# Fitting an antibody to a lysine-rich helical face

How does a binder grip a surface whose hydrophobic side chains lie among charges? On this helical site, methionine, leucine and tyrosine share space with several lysines, so burying one group risks stripping water from a charged neighbour. The target is a Bacillus cereus group protein containing a GreA/GreB transcription elongation factor N-terminal domain.

Target sequence: MSIERQYIEKVIVDMEKRMNHLTKMRKLHDEKLNSLEDDGTFEEGLYKGYNNAQEREMDFLKTELTFLKGALEK

Starting antibody Fv: VH: EVKLVESGGGLVQPGGSLKLSCATSGFKISEYEMYWVRQNSEKRLEWVAFIDAEDGDSFYADIVKGRFTISRDNAKNTLYLQMSRLKSEDTAMYYCTRDDGGPHGSFHPSFDYVDWGQGTLVTVSA VL: DIQMTQTTSSLSASLGDRVTISCRASQDVDRFLNWYQQKPDGTVKLLIFYPYLLQSGVPSRFSGSGSGTDYSLTISNLEQEDIATYFCQQDQDVQQTFGGGTKLEIL

Here is the predicted structure of the unmutated complex.
């Protein structure tokens, strides 16, 4: 296995672990959001902001993972 | 050299409170996911709590929610676990742990318990 | 919670042997599975993550495999220093859970 291939495989693993972490943090943030008594609070905005940023990062990771996995098939 | 040293364990009655400390050196505690993991008398390992490096927020295992509080003092490089309303099933060796995936490791923290302290024993007994 | 089962609680083997320790999850953990070693003195270290990748400093005689719900740890050419209890841990869910451990003894 070439050094370039081994490196790509390690990057894929790191990205998959990051995706898993973001999925878990989203679940935890949703739990905190569901426990809030009032809408429109600073805390509500904070957790919604975290979720939005994480969703954008997950979209990026999904795109890059598709590209990297496709590169390994060649 | 990374070091984690737990203290503050002891004998406590049910319903009591206890505060554990984990003194750390060799890294900045604010840059890493930090965890408490415990091992009971049957040798089962259980995750207890973690504090997120990025936002400093805290999260708990369902079995300790509402009773335990994880916190850190970045200036003292020390992690804490405040335990309240202790039960006999909380009897365990409590370990402070670190995921080594901080700002310069892998992409991001991954809940790998890489660095472990020696543990501090908490006994909850009437 | 995802239950992690190590059906073998204790295993005896001889120096130089090849041993396999099994771990089963109650549901798919999508290869987010780690292995830890706890020495008799109580010290714990991560051996393997993403079930086949060795942590830095871990000898190549350790290997991991599996997918879905079934995972295993293999120790080839067993050495005296491998006397320990081995734990699997799933990292798929936010409520992380560990197997009950498999104690390895050398005859």
């Amino acid at each position: 296995m070439s050094i370039e291939r081994q490196y790509i495989e390690k990057v894929i693993v790191d990205m998959e672990k990051r995706m898993n972490h973001l999925t878990k943090m989203r679940k935890l943030h949703d739990e905190k959001l569901n426990s809030l008594e009032d809408d429109g609070t600073f805390e509500e905005g904070l957790y919604k902001g975290y979720n939005n940023a994480q969703e954008r990062e997950m979209d990026f990771l999904k795109t890059e993972l598709t590209f990297l996995k496709g590169a390994l098939e060649k | 050299e990374v070091k984690l040293v737990e203290s503050g364990g002891g004998l406590v009655q049910p319903g009591g409170s206890l505060k554990l400390s984990c003194a750390t050196s060799g890294f900045k505690i604010s840059e890493y996911e930090m965890y408490w993991v415990r091992q009971n008398s049957e040798k089962r390992l259980e995750w207890v709590a973690f504090i997120d490096a990025e936002d400093g927020d805290s999260f708990y295992a369902d079995i300790v929610k509402g009773r335990f509080t994880i916190s850190r003092d970045n200036a003292k490089n020390t992690l804490y676990l405040q335990m309240s309303r202790l039960k006999s099933e909380d009897t365990a060796m409590y370990y402070c742990t670190r995921d080594d995936g901080g700002p310069h490791g892998s992409f991001h923290p991954s809940f790998d318990y890489v660095d472990w302290g020696q543990g501090t024993l908490v006994t909850v007994s009437a | 919670d995802i239950q992690m089962t190590q059906t073998t609680s204790s295993l005896s083997a001889s120096l130089g042997d090849r041993v396999t320790i099994s771990c089963r999850a109650s549901q798919d953990v999508d290869r987010f599975l780690n292995w830890y070693q706890q020495k008799p003195d109580g010290t714990v270290k991560l051996l393997i993550f993403y079930p086949y990748l060795l942590q830095s400093g871990v000898p190549s005689r350790f290997s991991g495999s599996g997918s879905g719900t079934d995972y295993s740890l293999t120790i080839s050419n067993l050495e005296q220093e491998d006397i320990a209890t081995y734990f699997c841990q799933q990292d798929q869910d936010v409520q992380q859970t560990f197997g009950g451990g498999t104690k390895l003894e050398i005859l």

Every structure and binding outcome here is computed, not measured. Numbering is sequential along each chain. Binder residues carry VH or VL, and unlabelled residues are the target's. Each step is compared with the incumbent, the best design so far.

## The CDR3 loops and their neighbours

Step 1. What is the expected effect of VH F111E with VL Y50V and V94F?

Result: They are expected to diminish binding. In the incumbent, VH Phe111 lies against His21 and Lys24, VL Tyr50 touches Val13 and hydrogen-bonds to Glu16, and VL Val94 meets Lys24, Lys27 and Leu28. The variant has no reliable pose, though removing two contacting rings plausibly costs packing.

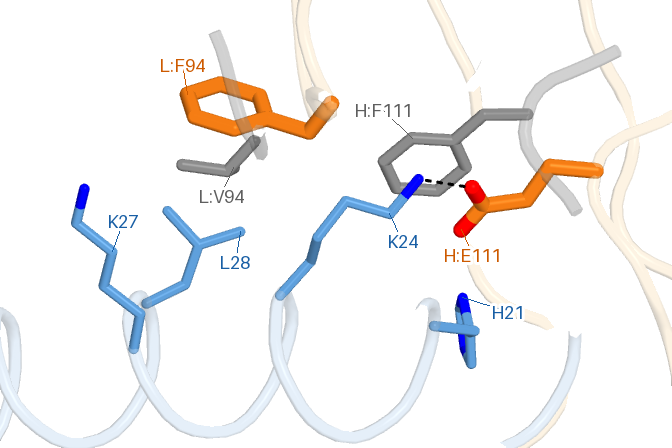
VH F111E and VL V94F near His21, Lys24, Lys27 and Leu28, with old side chains gray, new ones orange and target residues blue. Only one of the repeated predictions is pictured each time, with dashes for its possible hydrogen bonds; the description keeps to bonds found in a majority of the models.

Step 2. Do VH H108S, VL V29I and VL Q92Y improve binding, or are they a liability?

Result: Neither; they are predicted to be neutral. Serine at VH 108 keeps histidine's contact with Arg18, while the VL positions contribute little before or after. Elsewhere, VL Arg31 gains a salt bridge to Glu16 and VH Phe59 leaves His29.

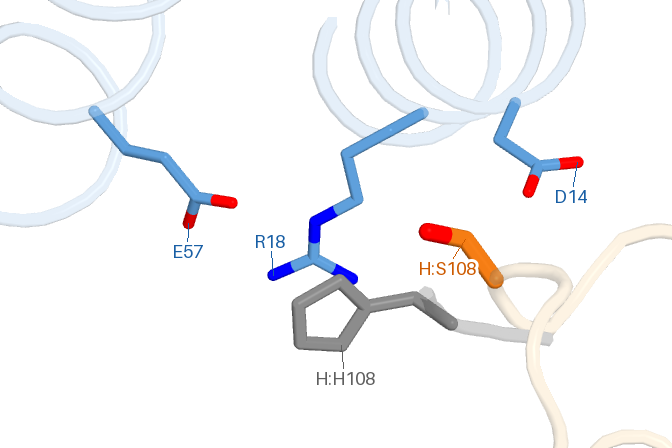
VH H108S with Asp14, Arg18 and Glu57.

Step 3. Which way do VH E33K, VH F107L and VL F32L shift affinity?

Result: Downward; predicted affinity drops. VH Phe107 rests on Asp14, VL Phe32 spans Glu16, Lys17 and Asn20, and VH Glu33 grazes His21. Their replacements cannot be placed confidently, but turning an acid into a base may be costly near so many lysines.

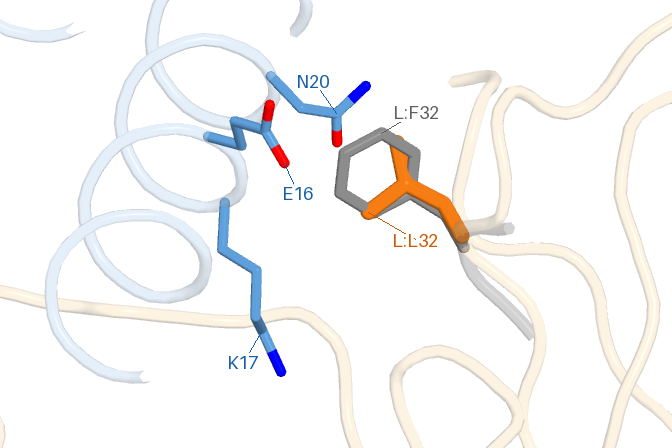
VL F32L with Glu16, Lys17 and Asn20.

Step 4. Do VH F50M, VH F111Y and VL V94W strengthen the hold?

Result: No, modelled binding gets weaker. Tryptophan at VL 94 adds Glu31 to valine's contacts, but methionine only brushes Met25 and Leu28, where VH Phe50 packs. Tyrosine at VH 111 trades His21 and Lys24 for Lys17, and the VH Asp112 salt bridge to Lys17 disappears. The added reach apparently cannot repay such losses.

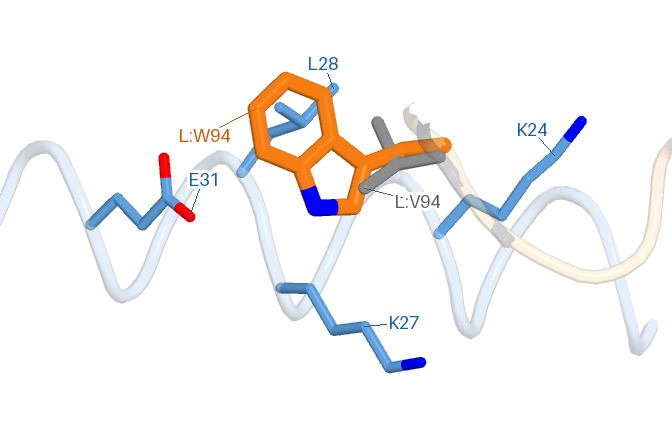
VL V94W with Lys24, Lys27, Leu28 and Glu31.

## CDR-H2 and the surrounding loops

Step 5. Suppose VH D55S, F111R and D112Y are introduced. What happens?

Result: Binding is predicted to weaken. The set shortens the contact residue facing target Tyr50, removes the ring beside His21 and Lys24, and takes away Lys17's acidic partner. No dependable pose emerges, so repulsion from the added positive charge is only an inference.

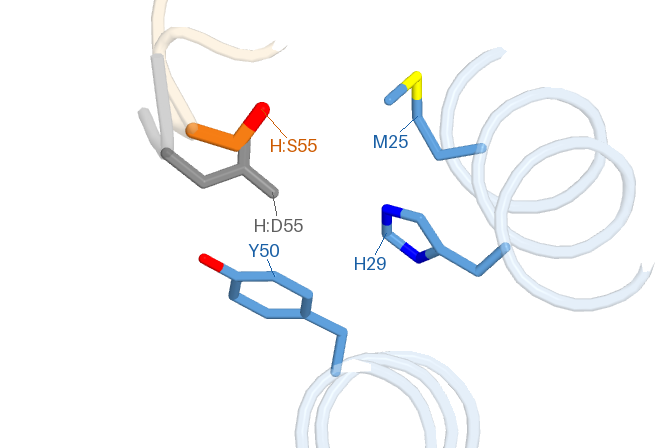
VH D55S with Met25, His29 and Tyr50.

Step 6. Would leaving VH F59Y, VH S110V and VL D93P off the panel mean missing a better binder?

Result: No; predicted binding declines. VH Phe59 covers Met25, Leu28, His29 and Lys32, VH Ser110 hydrogen-bonds to Lys17, and VL Asp93 pairs with Lys27. The new arrangement is uncertain, but neither valine nor proline has a side chain able to make those polar links.

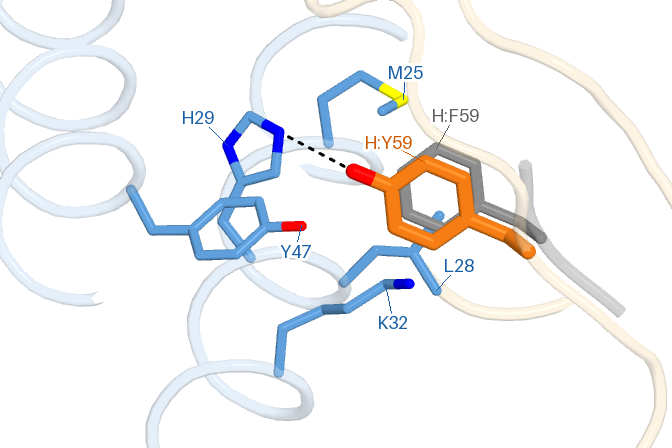
VH F59Y with Met25, Leu28, His29, Lys32 and Tyr47.

Step 7. In short, what should we expect from VH D55I, VH F107H and VL V94Y?

Result: No appreciable effect on binding is expected. Isoleucine packs on target Tyr50 as aspartate does. Histidine at VH 107 lets go of Asp14, and tyrosine at VL 94 keeps Lys24 and Leu28 but not Lys27. These contacts seem negotiable.

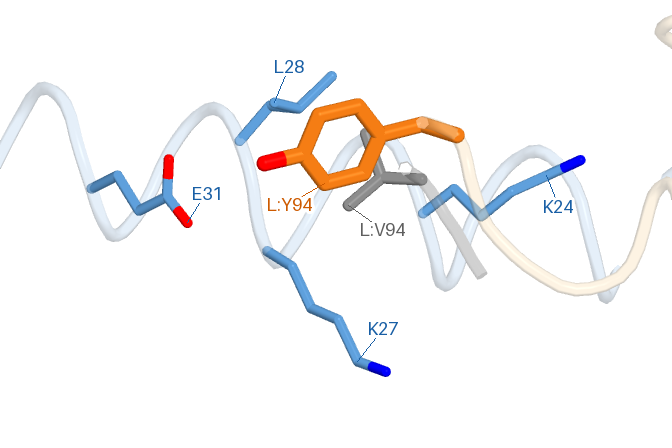
VL V94Y with Lys24, Lys27, Leu28 and Glu31.

Step 8. Are VH D55Y, VH S106D and VL Y50Q a help or a liability?

Result: Neither, by prediction. The ring at VH 55 reaches beyond target Tyr50 to Met25 and His29, while VH 106 loses its faint touch on Asp14. Glutamine at VL 50 keeps Val13, swapping the Glu16 hydrogen bond for packing on Lys17. VH Asp57 gains a hydrogen bond to His29 as VH Ser58 loses one to Lys32, so gains and losses may cancel.

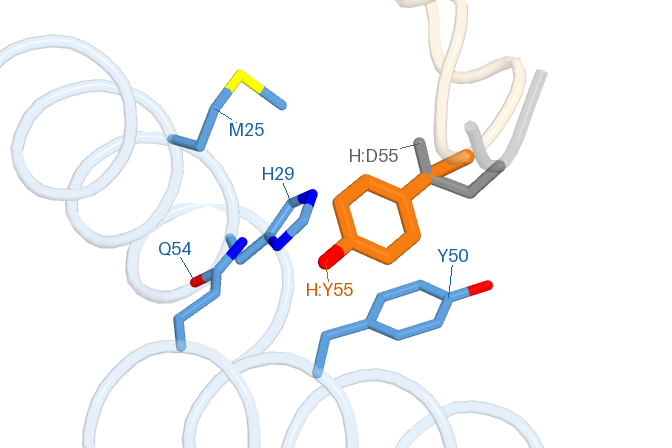
VH D55Y with Met25, His29, Tyr50 and Gln54.

Step 9. In which direction does affinity move with VH S58D, F59L and S106P?

Result: Downward; computed affinity falls. VH Ser58 binds Lys32 through its backbone, and VH Ser106 hardly reaches Asp14. With no trustworthy pose, one possibility is that leucine cannot reproduce the broad, flat cover of VH Phe59.

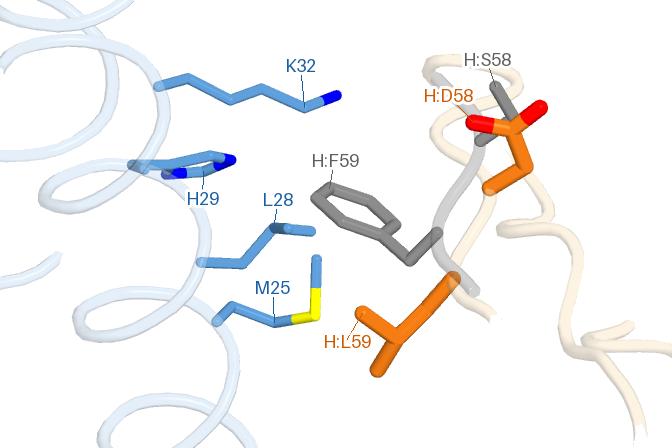
VH F59L and S58D with Met25, Leu28, His29 and Lys32.

Step 10. Do VH F50D, S106K and S110Y tighten the grip?

Result: No, the predicted grip loosens. Aspartate puts a charge where VH Phe50 meets Met25 and Leu28, a likely poor match, and tyrosine crams a ring into the place of the serine bonded to Lys17. The modelling settles on no firm pose to separate these effects.

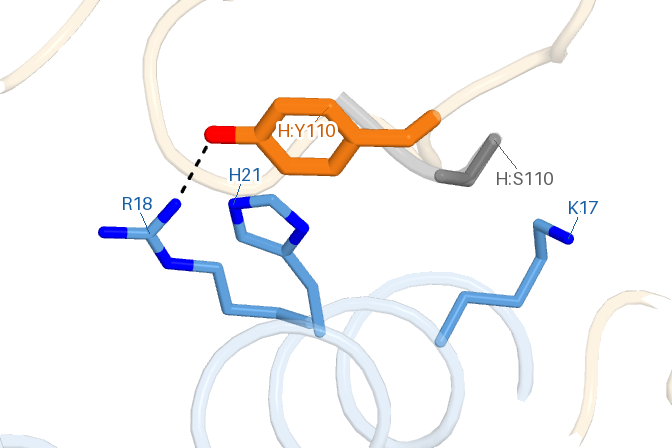
VH S110Y with Lys17, Arg18 and His21.

## The VL loops and CDR-H3 along the helix

Step 11. Suppose we introduce VL F32E, Y50F and D93R. What becomes of binding?

Result: It is predicted to weaken sharply. The pose is unresolved, but the incumbent suggests reasons. Glutamate replaces a ring next to Glu16, phenylalanine lacks the hydroxyl for bonding to Glu16, and arginine replaces Lys27's acidic partner. Like charges could meet in two places.

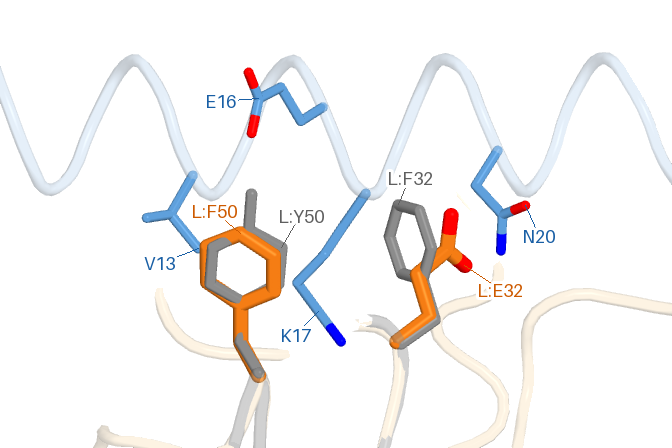
VL F32E and Y50F, overlaid on the earlier design's pose, with Val13, Glu16, Lys17 and Asn20.

Step 12. Would leaving VH E33L, F107M and P109S off the panel mean missing a better binder?

Result: Yes; predicted binding improves, and this variant becomes the incumbent. Serine at VH 109 packs on Lys17 in place of proline's backbone hydrogen bond to His21. VH 33 still only skims His21, and methionine has less contact with Asp14 than phenylalanine.

Elsewhere, hydrogen bonds form from VH Asp55 to target Tyr50 and from the VL Gln92 backbone to Asn20, while VH His108 leaves Arg18. Removing proline may let the loop resettle, but the local contacts do not clearly explain the gain.

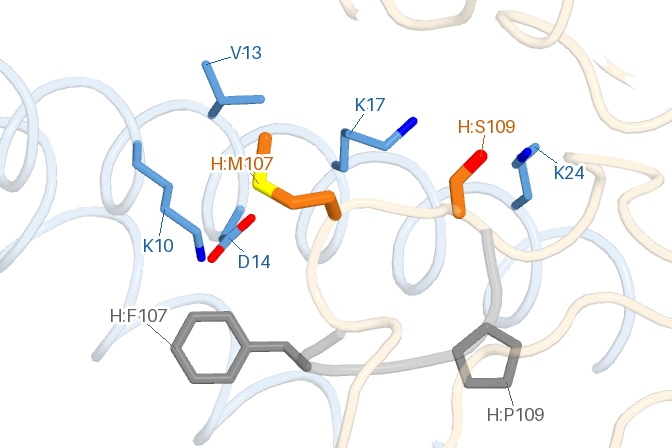
VH F107M and P109S, with the earlier binder overlaid on the variant's pose, near Lys10, Val13, Asp14, Lys17 and Lys24.

Step 13. What effect do we expect from VH S109E, VH S110L and VL F32H?

Result: They are expected to enhance binding, and all three carry forward into a new incumbent. Where serine only packs on Lys17, VH Glu109 forms salt bridges to Lys17 and Lys24, hydrogen-bonds to Asn20 and also touches His21. VH Ser110, by now hydrogen-bonded to His21, gives way to a leucine that packs on His21, Lys24 and Met25, its backbone bonding to the first two.

VL His32 gives up phenylalanine's contacts with Glu16 and Lys17 but hydrogen-bonds to Asn20, and VL Asp91 loses a salt bridge to Lys24. An acid between two lysines, with a hydrophobic neighbour reaching Met25, plausibly suits this mixed surface, though no replacement is tested alone.

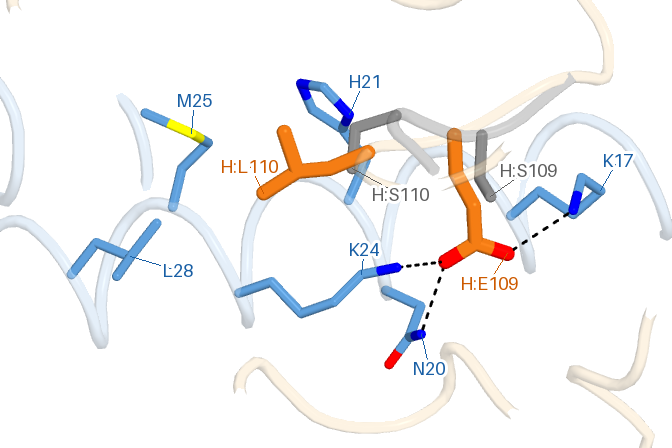
VH S109E and S110L with Lys17, Asn20, His21, Lys24, Met25 and Leu28.

## The two ends of the VH footprint

Step 14. Do VH D55T, D57V and M107P help or hinder?

Result: Neither; modelled binding is about the same. Threonine exchanges the hydrogen bond to target Tyr50 for packing. Valine stays against Tyr47 but forfeits aspartate's hydrogen bond there and its salt bridge to Lys32. Proline merely grazes Asp14 and Lys17, whereas VH Met107 now packs on Val13 and Asp14. The contacts do not explain why this costs so little.

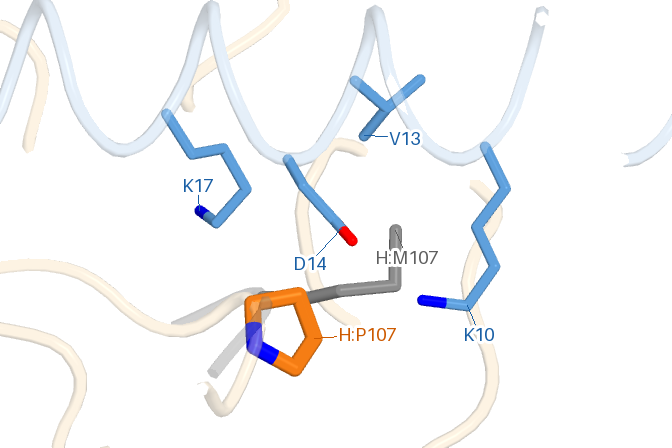
VH M107P with Lys10, Val13, Asp14 and Lys17.

Step 15. Which way do VH P103K, VH S106N and VL Q92Y send affinity?

Result: Steeply downward, by prediction, leaving no credible pose. VH Pro103 and VH Ser106 only brush Arg18 and Asp14 respectively, while the VL Gln92 backbone bonds to Asn20. Lysine might repel Arg18 or unsettle the loop. VL Q92Y also appears in neutral step 2, although before that bond forms.

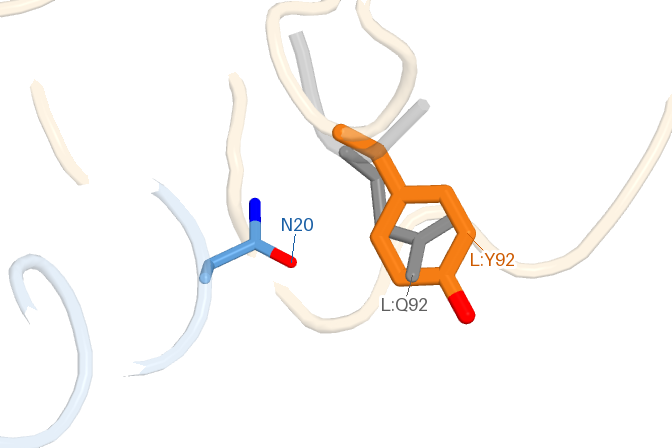
VL Q92Y, overlaid on the earlier design's pose, with Asn20.

Step 16. Do VH D57S, F59M and S106G strengthen the hold?

Result: No, computed binding gets much weaker, and the new contacts are unknown. Step 14 gives up the VH Asp57 charge harmlessly, so suspicion falls more on losing the VH Phe59 ring over Met25 and Leu28, or on glycine loosening CDR-H3.

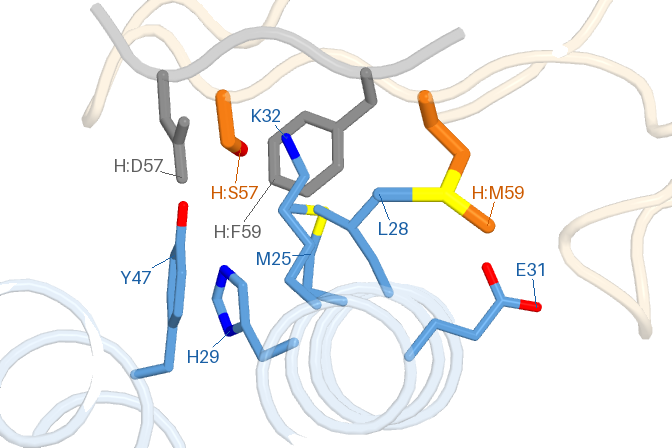
VH F59M and D57S with Met25, Leu28, His29, Glu31, Lys32 and Tyr47.

Step 17. Suppose VH D52Y, D57P and S58I go in. What follows?

Result: Binding is predicted to weaken greatly. VH Asp52 scarcely touches Met25, but VH Asp57 and VH Ser58 hold Lys32. Proline and two bulkier residues may distort CDR-H2, though no convincing pose confirms it.

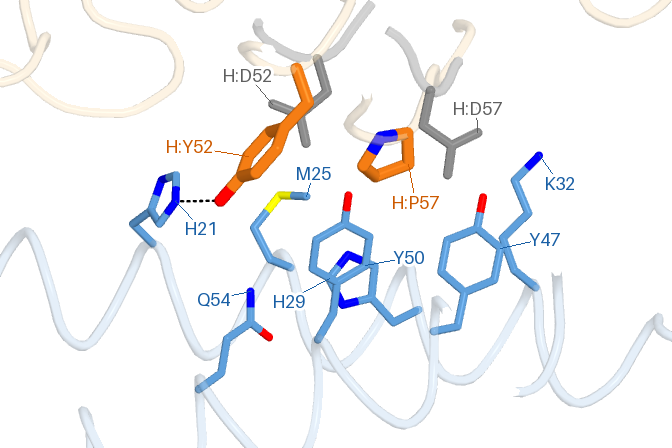
VH D57P and D52Y with His21, Met25, His29, Lys32, Tyr47, Tyr50 and Gln54.

## What this surface asks for

The best design comes from step 13, carrying VH E33L, F107M, P109E and S110L with VL F32H. It is predicted to bind far better than the start, with moderate confidence in the modelled interface.

Final sequence: VH: EVKLVESGGGLVQPGGSLKLSCATSGFKISEYLMYWVRQNSEKRLEWVAFIDAEDGDSFYADIVKGRFTISRDNAKNTLYLQMSRLKSEDTAMYYCTRDDGGPHGSMHELFDYVDWGQGTLVTVSA VL: DIQMTQTTSSLSASLGDRVTISCRASQDVDRHLNWYQQKPDGTVKLLIFYPYLLQSGVPSRFSGSGSGTDYSLTISNLEQEDIATYFCQQDQDVQQTFGGGTKLEIL

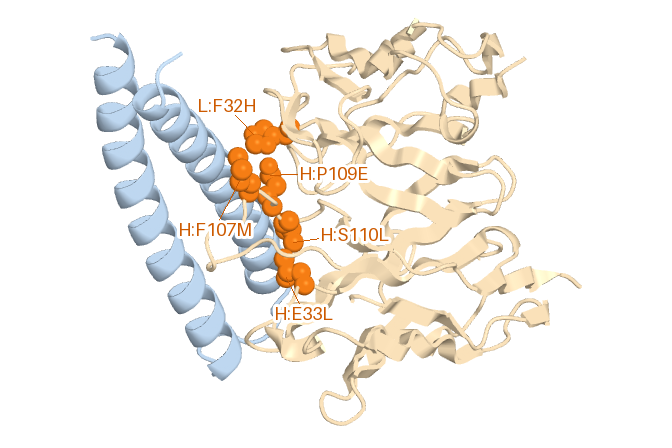
The final complex, target pale blue and binder pale orange, with side chains that differ from the start as orange spheres.

Because replacements always come in threes, lessons about single positions are inferences. The predictions favor acids facing the lysines: VH Glu109 between Lys17 and Lys24, VH Asp112 at Lys17, and VL Asp93 at Lys27. They favor hydrophobic cover for Met25 and Leu28, from VH Phe50, VH Phe59, VH Leu110 and VL Val94, with VH Phe111 against Lys24 and a hydrogen-bonding side chain such as VL His32 at Asn20. VH 55 and 107 appear more accommodating.

The predictions argue against adding lysine or arginine, or replacing the phenylalanines at VH 50, 59 and 111, since every set that does either fares worse. What they favor is charge matched to charge, right beside well-covered hydrophobic side chains.